Mutating a minibinder against a rhodanese domain-containing protein from Gammaproteobacteria

Target sequence: MTENLNFQCFNLKELRDSNFKCSEIKIIDLRHPEETAISQLKITEFEVINIPYFALRKNLNILDRNVHYALYCKDGIMSKLQSAILNESGFQNISILVLE

Starting binder sequence: NDEDEDEKMLRDLIFILKELIKYIEKNPESVVNYVIDRVEYFIEEAEDKDKKLKRILRRLKRFRRKLTDKKTEKDVQEAKKIVKEIIDILKKKA

In silico complex, binder last:
């Protein structure tokens, strides 16, 4: 599968500061639909895409390999593991978004 | 649909479960929930008819209820055992 689990972690300030208008930065909210149905992640500077962690593979076709995806989940575990799967699938610009 | 897609989904599942075991000591409830969700999704999407997989998933769900209080080392070891049995079942499908 993959051996690389060392993805850059950003808090929200750092994500904003990584600049630029890297308007090519988008957030994937990996949380379970039960969580996102109750509390949507909205961050005005960034597009947020909801893809539950268990469904990421089947939704790769809607993602652009040129975009920097910052993956979010509540405890950071699934963000880390799903980043590895994305990286093996040809996504080279991946980070982990850490929120409080 | 595509046999390759189911195969990739199965490989992902095995990878994820193996990695999740590493987190079970510190986050046993989260790991158990992730395993249940991933296995349920796989069963549904791959239309898996393996009664053995469904039985052990049911066992894991019953075990999850016991994790609502302070977890003991014995509880953590039992969770590891169940997840490893799930991995073994999945490997035989690959």
């Amino acid at each position: 599968m993959t051996e690389n689990l060392n993805f850059q972690c950003f808090n929200l300030k750092e994500l904003r500061d990584s600049n630029f208008k890297c308007s090519e930065i988008k957030i994937i909210d990996l949380r379970h639909p039960e969580e996102t149905a109750i509390s949507q992640l909205k961050i005005t500077e960034f597009e947020v895409i909801n893809i539950p962690y268990f469904a990421l593979r089947k939704n790769l076709n809607i993602l652009d390999r040129n975009v920097h995806y910052a993956l979010y989940c509540k405890d950071g575990i699934m963000s880390k593991l799903q980043s590895a799967i994305l990286n093996e699938s040809g996504f080279q610009n991946i980070s982990i978004l850490v929120l409080e | 649909n595509d046999e390759d897609e189911d195969e990739k989904m199965l490989r992902d599942l095995i990878f994820i479960l193996k990695e999740l075991i590493k987190y079970i000591e510190k986050n046993p409830e989260s790991v158990v929930n992730y395993v249940i969700d991933r296995v349920e999704y796989f069963i549904e999407e791959a239309e898996d008819k393996d009664k053995k997989l469904k039985r052990i998933l049911r066992r894991l769900k019953r075990f999850r209820r016991k994790l609502t209080d302070k977890k003991t080392e014995k509880d953590v070891q039992e969770a590891k055992k169940i997840v490893k049995e799930i991995i073994d079942i999945l490997k035989k499908k690959a």

All structures and effects on binding described here come from computation, not from experiment.

1. How would you rate the binder mutations Ile16 to Trp and Tyr34 to Ile? Result: Very harmful, by prediction. In the starting binder, Ile16 on helix 1 packs against target Met78, Leu81 and Ile85. Tyr34 on helix 2 touches target Tyr53, Asp75, Ile77 and Met78 and hydrogen bonds to Asp75. The variant cannot be placed reliably on the target. Tryptophan may be too bulky, and isoleucine lacks tyrosine's ring and hydroxyl. The starting binder remains the parent sequence, the best so far and the basis for the next variant.

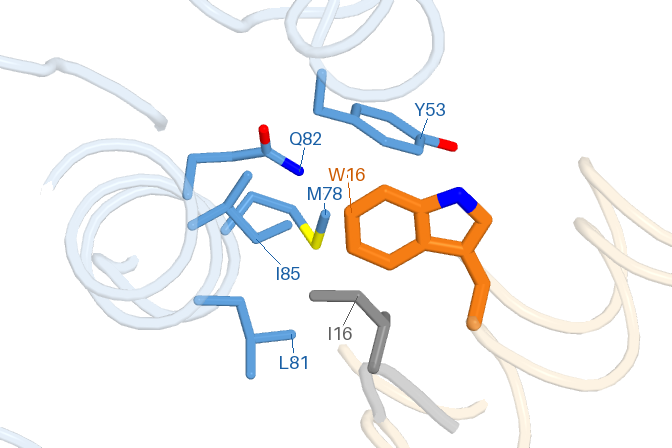
Ile16 to Trp near target Met78, Leu81 and Ile85, with the old side chain gray, the new one orange and target residues blue. Only one of the repeated predictions is pictured each time, with dashes for its possible hydrogen bonds; the description keeps to bonds found in a majority of the models.

2. Would you say Glu5 to Trp with Tyr41 to Arg hurts or helps binding? Result: It hurts, in the model. On helix 1, Trp5 packs against target Arg57 and Lys58, where glutamate only grazed Lys58. On helix 2, Tyr41 lay against target Phe54 and Ala55, but arginine keeps only Phe54. Binder Arg38 also loses its hydrogen bonds to target Gln82 and the Tyr53 backbone. The losses along helix 2 may outweigh the added packing.

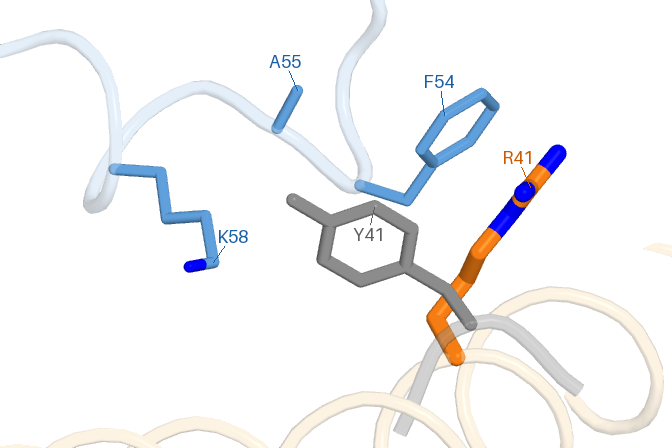
Tyr41 to Arg beside target Phe54, Ala55 and Lys58.

3. Can you tell whether Glu5 to Met with Val32 to Ile improves or worsens binding? Result: It improves predicted binding. Met5 packs against target Arg57 and Lys58, whose long hydrocarbon stems can accommodate a flexible nonpolar neighbor. Position 32 on helix 2 has no consistent target contact before or after. Methionine is the more visible explanation, but neither mutation is tested alone. Both are carried forward in the new parent sequence.

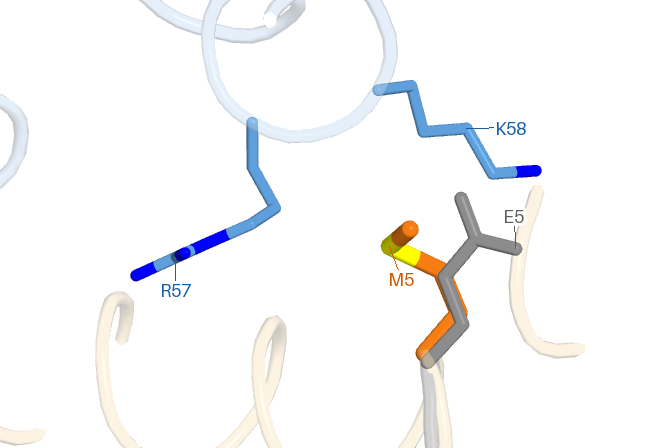
Glu5 to Met beside target Arg57 and Lys58.

4. Does Asp37 to Leu with Tyr41 to Ser hurt binding? Result: Yes, the predicted loss is large. On helix 2, Leu37 gives up aspartate's hydrogen bond to target Tyr53 and touches target His32 instead. The small Ser41 still meets target Phe54 but not Ala55, and binder Met9 loses target Lys58. Giving up both a hydrogen bond and an aromatic surface plausibly loosens this helix.

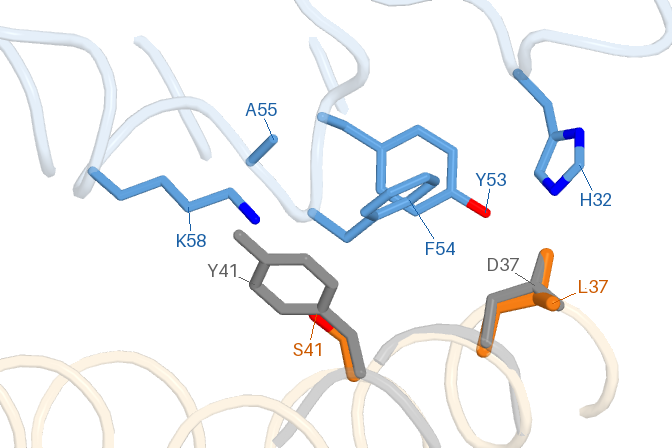
Asp37 to Leu and Tyr41 to Ser near target His32, Tyr53, Phe54 and Ala55.

5. Is binding enhanced by Phe15 to Ala with Glu19 to Leu? Result: No, it is predicted to be greatly diminished. In the parent sequence, these helix 1 residues cover one target helix, Phe15 against Ala84 and Ile85 and Glu19 against Leu81. No dependable binding arrangement emerges for the variant. Alanine removes most of a hydrophobic side chain, which leucine a turn away may be unable to replace.

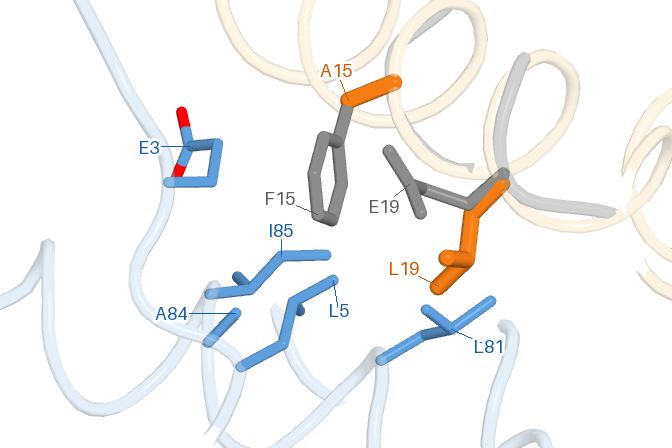
Phe15 to Ala and Glu19 to Leu, laid onto the parent's pose, near target Leu81, Ala84 and Ile85.

6. How would you rate Glu19 to Asp with Tyr41 to Gly? Result: Very harmful, most likely. The model cannot settle on a position for this binder. Aspartate would bring its charge closer to the backbone and offer target Leu81 less hydrocarbon. Glycine removes the ring that covered target Phe54 and Ala55, and it tends to destabilize helices.

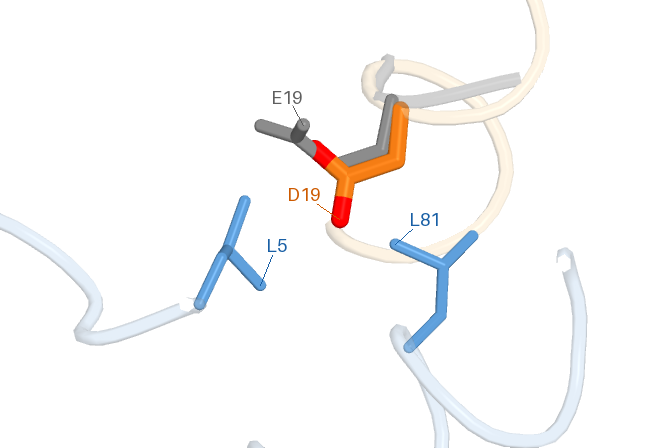
Glu19 to Asp near target Leu5 and Leu81.

7. Would you say Tyr23 to Trp with Glu45 to Met hurts or helps? Result: It is predicted to hurt. On helix 1, Trp23 packs against target Ile77 just as tyrosine did. On helix 2, Met45 touches target Lys58 but cannot form glutamate's salt bridge with it. That lost charge pairing is a plausible cost, despite new contacts from binder Ile16 to target Met78 and from binder Arg38 to the backbone of target Phe54.

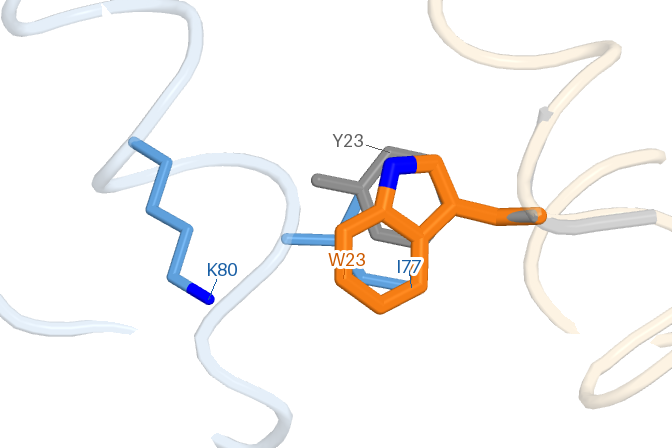
Tyr23 to Trp beside target Ile77 and Lys80.

8. Can you tell whether Phe15 to Met with Ser30 to Lys improves or worsens binding? Result: It worsens predicted binding considerably. On helix 2, Lys30 forms a salt bridge with target Asp75, which serine hardly reached. However, Met15 keeps only target Ile85, losing Ala84. Binder Ile16 also loses target Leu81 and Ile85, and binder Asn27 loses target Ile77. The new salt bridge apparently cannot offset so much lost packing.

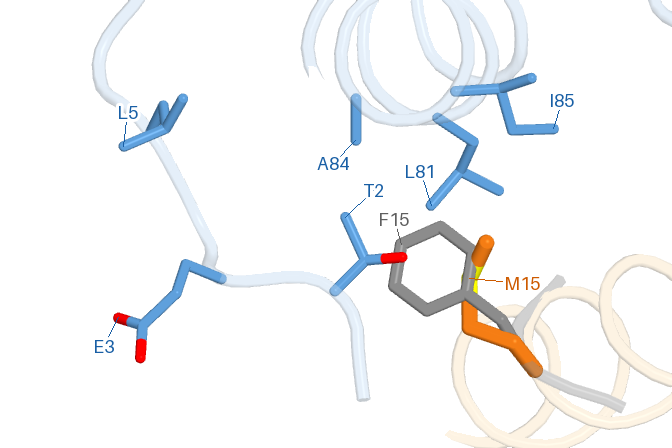
Phe15 to Met near target Leu81, Ala84 and Ile85.

9. Does Phe15 to Tyr with Tyr41 to Asn hurt binding? Result: Yes, severely, in the model. Tyr15 preserves the packing on target Ala84 and Ile85. Asn41 keeps target Phe54 but loses Ala55, and binder Met9 loses target Lys58, just as in the Ser41 variant. This repetition points toward position 41, although the added hydroxyl at 15 could also be costly.

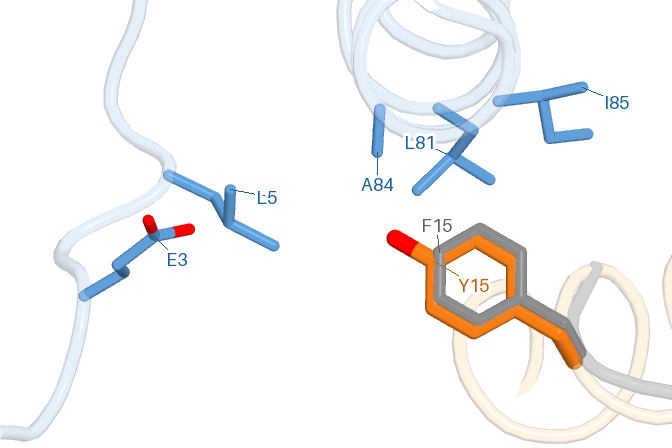
Phe15 to Tyr near target Leu81, Ala84 and Ile85.

10. Is binding enhanced by Glu19 to Asp with Tyr41 to Leu? Result: No, the prediction falls sharply, and the binder's placement is uncertain. Leucine is hydrophobic and favors helices, but offers no flat ring to target Phe54 and Ala55. Because Asp19, beside target Leu81, also appears in variant 6, it could be contributing to both losses.

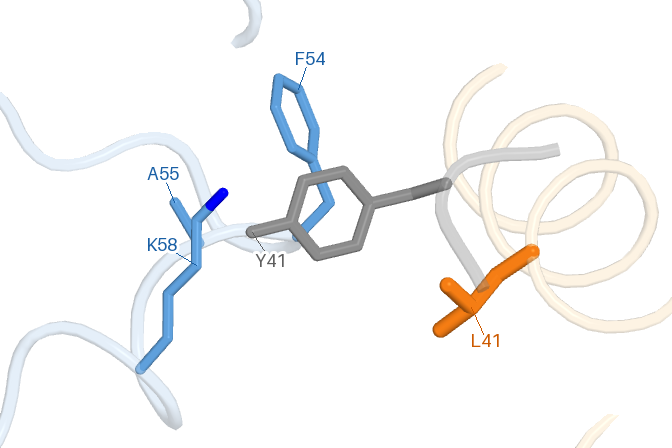
Tyr41 to Leu beside target Phe54, Ala55 and Lys58.

11. How would you rate Ser30 to Glu with Tyr41 to Pro? Result: Strongly harmful, by prediction. No reliable complex emerges, so any explanation is chemical inference. Glu30 would put a negative charge near target Asp75. Proline removes the ring that packed on target Phe54 and Ala55 and, lacking a backbone amide hydrogen, may distort helix 2.

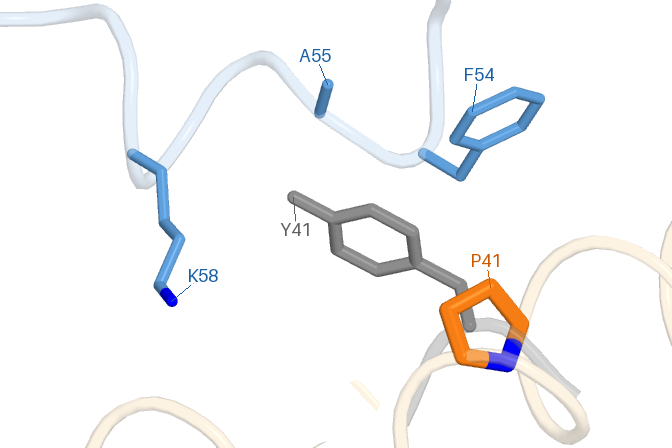
Tyr41 to Pro, laid onto the parent's pose, near target Phe54, Ala55 and Lys58.

12. Would you say Phe15 to Asp with Tyr34 to Ile hurts or helps? Result: It hurts predicted binding badly, leaving no trustworthy placement. Asp15 would set a charge against the nonpolar target residues Ala84 and Ile85. Ile34, as in variant 1, cannot supply the hydrogen bond to target Asp75. Each helix gives up an aromatic contact, and either loss might be enough.

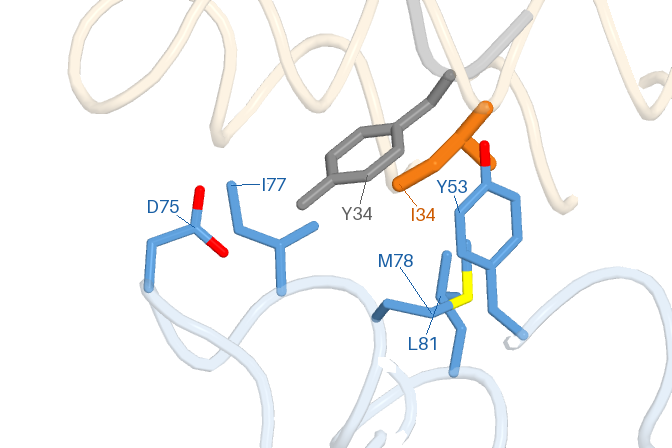
Tyr34 to Ile near target Tyr53, Asp75, Ile77 and Met78.

13. Can you tell whether Asp12 to Glu with Ile16 to Val improves or worsens binding? Result: It worsens it, in the model. On helix 1, Glu12 retains both the salt bridge to target Arg57 and the packing on target Ile85. Val16, one carbon smaller than isoleucine, only brushes target Leu81 and Ile85, and binder Lys8 loses target Arg57. An underfilled hydrophobic patch is the likelier cause.

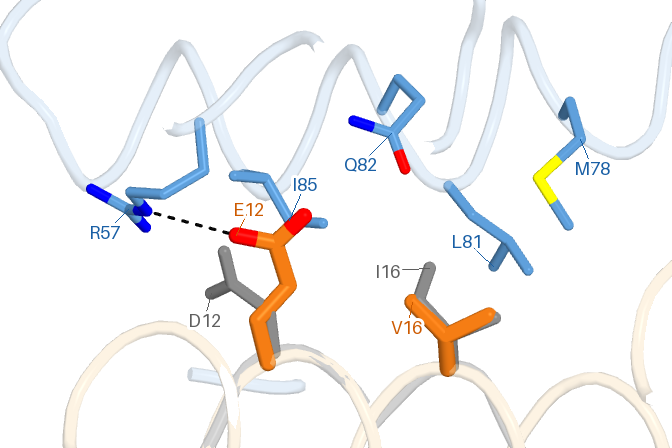
Asp12 to Glu and Ile16 to Val near target Arg57, Met78, Leu81 and Ile85.

14. Does Glu19 to Asn with Asn27 to Lys hurt binding? Result: No, predicted binding is essentially unchanged. Asn19 still packs on target Leu81, which binder Phe15 now touches too. In the loop between the helices, Lys27 only skims target Asp75 and Ile77, whereas asparagine rested on Ile77. Position 19 seems not to require a negative charge. The parent sequence stays as it is.

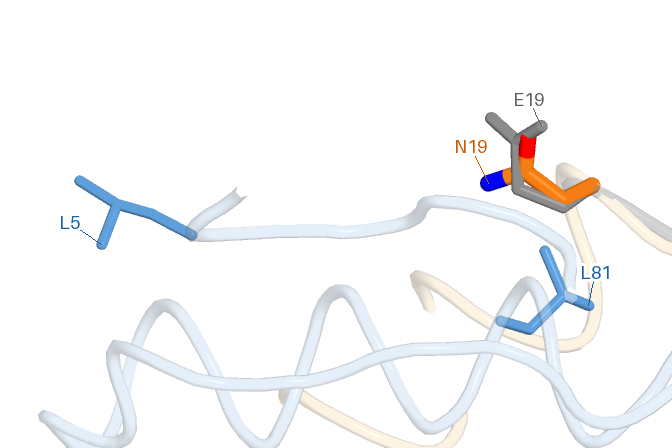
Glu19 to Asn near target Leu5 and Leu81.

15. Is binding enhanced by Leu20 to Ile with Tyr34 to Trp? Result: No, it is expected to be much diminished, and the model finds no convincing fit. Leu20 on helix 1 packs against target Met78 and Leu81, and isoleucine branches closer to the backbone. Trp34 stays aromatic but is larger and lacks the hydroxyl that bonded to target Asp75. Shape may matter here as much as chemical class.

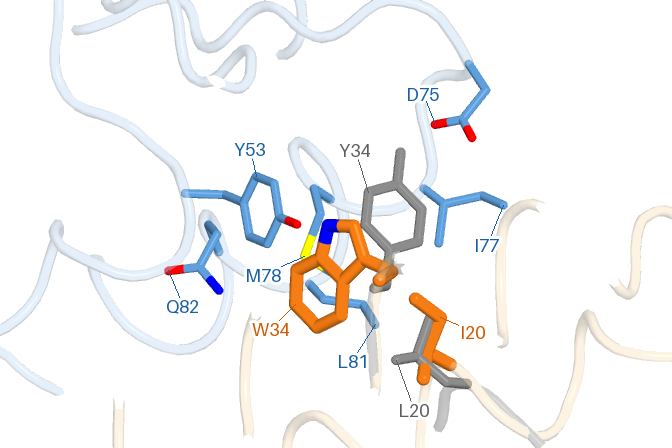
Tyr34 to Trp and Leu20 to Ile, laid onto the parent's pose, near target Tyr53, Asp75, Met78 and Leu81.

16. How would you rate Tyr23 to Phe with Glu45 to Val? Result: Harmful, most likely, according to the model. Phe23 keeps the packing on target Ile77, while Val45 touches target Lys58 without a salt bridge. As in variant 7, the ring contact survives and the charge pair disappears, which suggests that the acid at 45 matters.

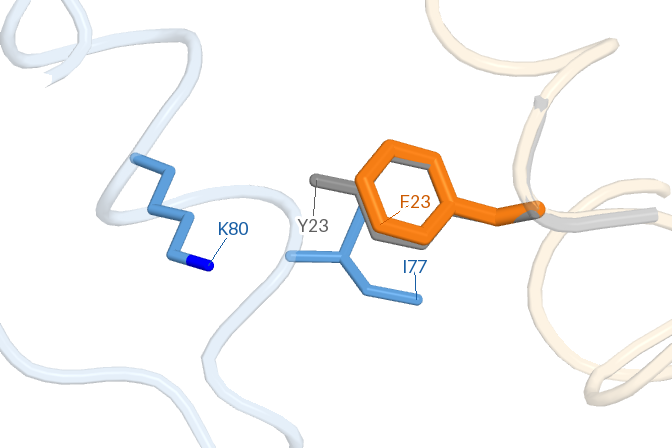
Tyr23 to Phe beside target Ile77 and Lys80.

17. Would you say Asn27 to Leu with Tyr34 to Met hurts or helps? Result: It hurts greatly, by prediction. The binder adopts a different pose. Leu27 meets target Leu81 and Ala84 in place of Ile77. Met34 touches target Ile77 and Lys80, losing Tyr53, Met78 and the hydrogen bond to Asp75. Tyr34 may help fix the binder's position, though the new leucine could also encourage the shift.

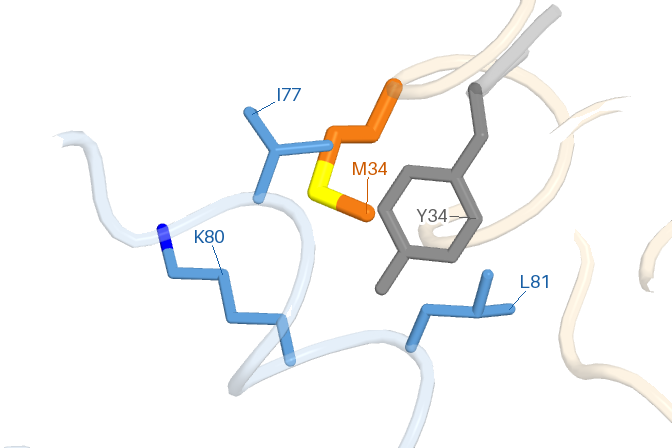
Tyr34 to Met, with the parent laid onto the variant's pose, near target Ile77, Lys80 and Leu81.

18. Can you tell whether Asp37 to His with Arg38 to Gln improves or worsens binding? Result: It improves predicted binding. On helix 2, His37 exchanges a hydrogen bond to target Tyr53 for packing against target His32, Tyr53 and Phe54. Gln38 loses arginine's hydrogen bond to the Tyr53 backbone, but still packs on Tyr53 and Phe54 and adds target Met78. Binder Tyr41 gains target Lys58, and binder Ile16 trades target Leu81 for Met78. Broader packing by uncharged side chains may suit this aromatic patch, though the credit cannot be divided. Both mutations are kept.

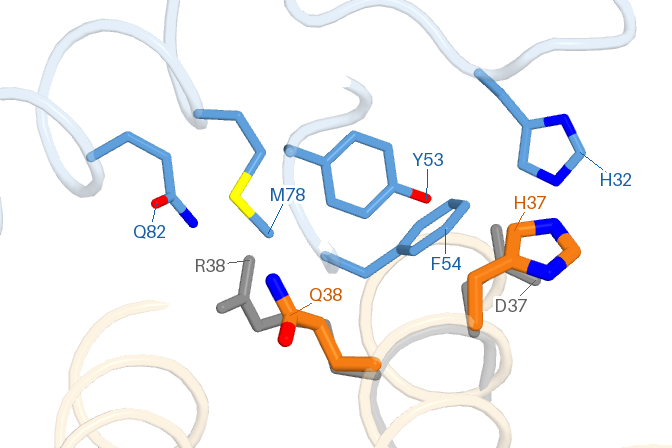
Asp37 to His and Arg38 to Gln near target His32, Tyr53, Phe54 and Met78.

Variant 18 is the best design overall. It carries Glu5 to Met, Val32 to Ile, Asp37 to His and Arg38 to Gln. Its interface is modelled with confidence, and its predicted binding is far better than that of the starting binder.

Final binder sequence: NDEDMDEKMLRDLIFILKELIKYIEKNPESVINYVIHQVEYFIEEAEDKDKKLKRILRRLKRFRRKLTDKKTEKDVQEAKKIVKEIIDILKKKA

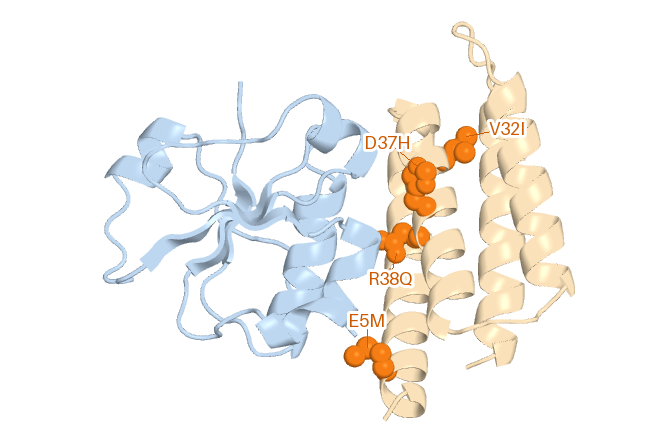
The final complex, with the target pale blue, the binder pale orange and the side chains that differ from the start as orange spheres.

What does this target want from a binder? Since every variant changes two positions, the preferences are inferred. The predictions favor close hydrophobic packing over target Ile77, Met78, Leu81, Ala84 and Ile85, supplied by binder Phe15, Ile16, Leu20 and Tyr23. On helix 2, they favor Tyr34, with its hydroxyl bonded to target Asp75, and Tyr41, with its ring against target Phe54 and Ala55. Between these, histidine at 37 and glutamine at 38 together suit the patch around target Tyr53 and Phe54.

Around target Arg57 and Lys58, the predictions favor acids at binder positions 12 and 45 for salt bridges, with methionine at 5 probably adding useful packing. Binder positions 19 and 27 tolerate at least the asparagine and lysine pair. The predictions argue against replacing Phe15, Tyr34 or Tyr41, even with another hydrophobic or aromatic residue, against shrinking or enlarging Ile16, and against trading the charge at 45 for a nonpolar side chain.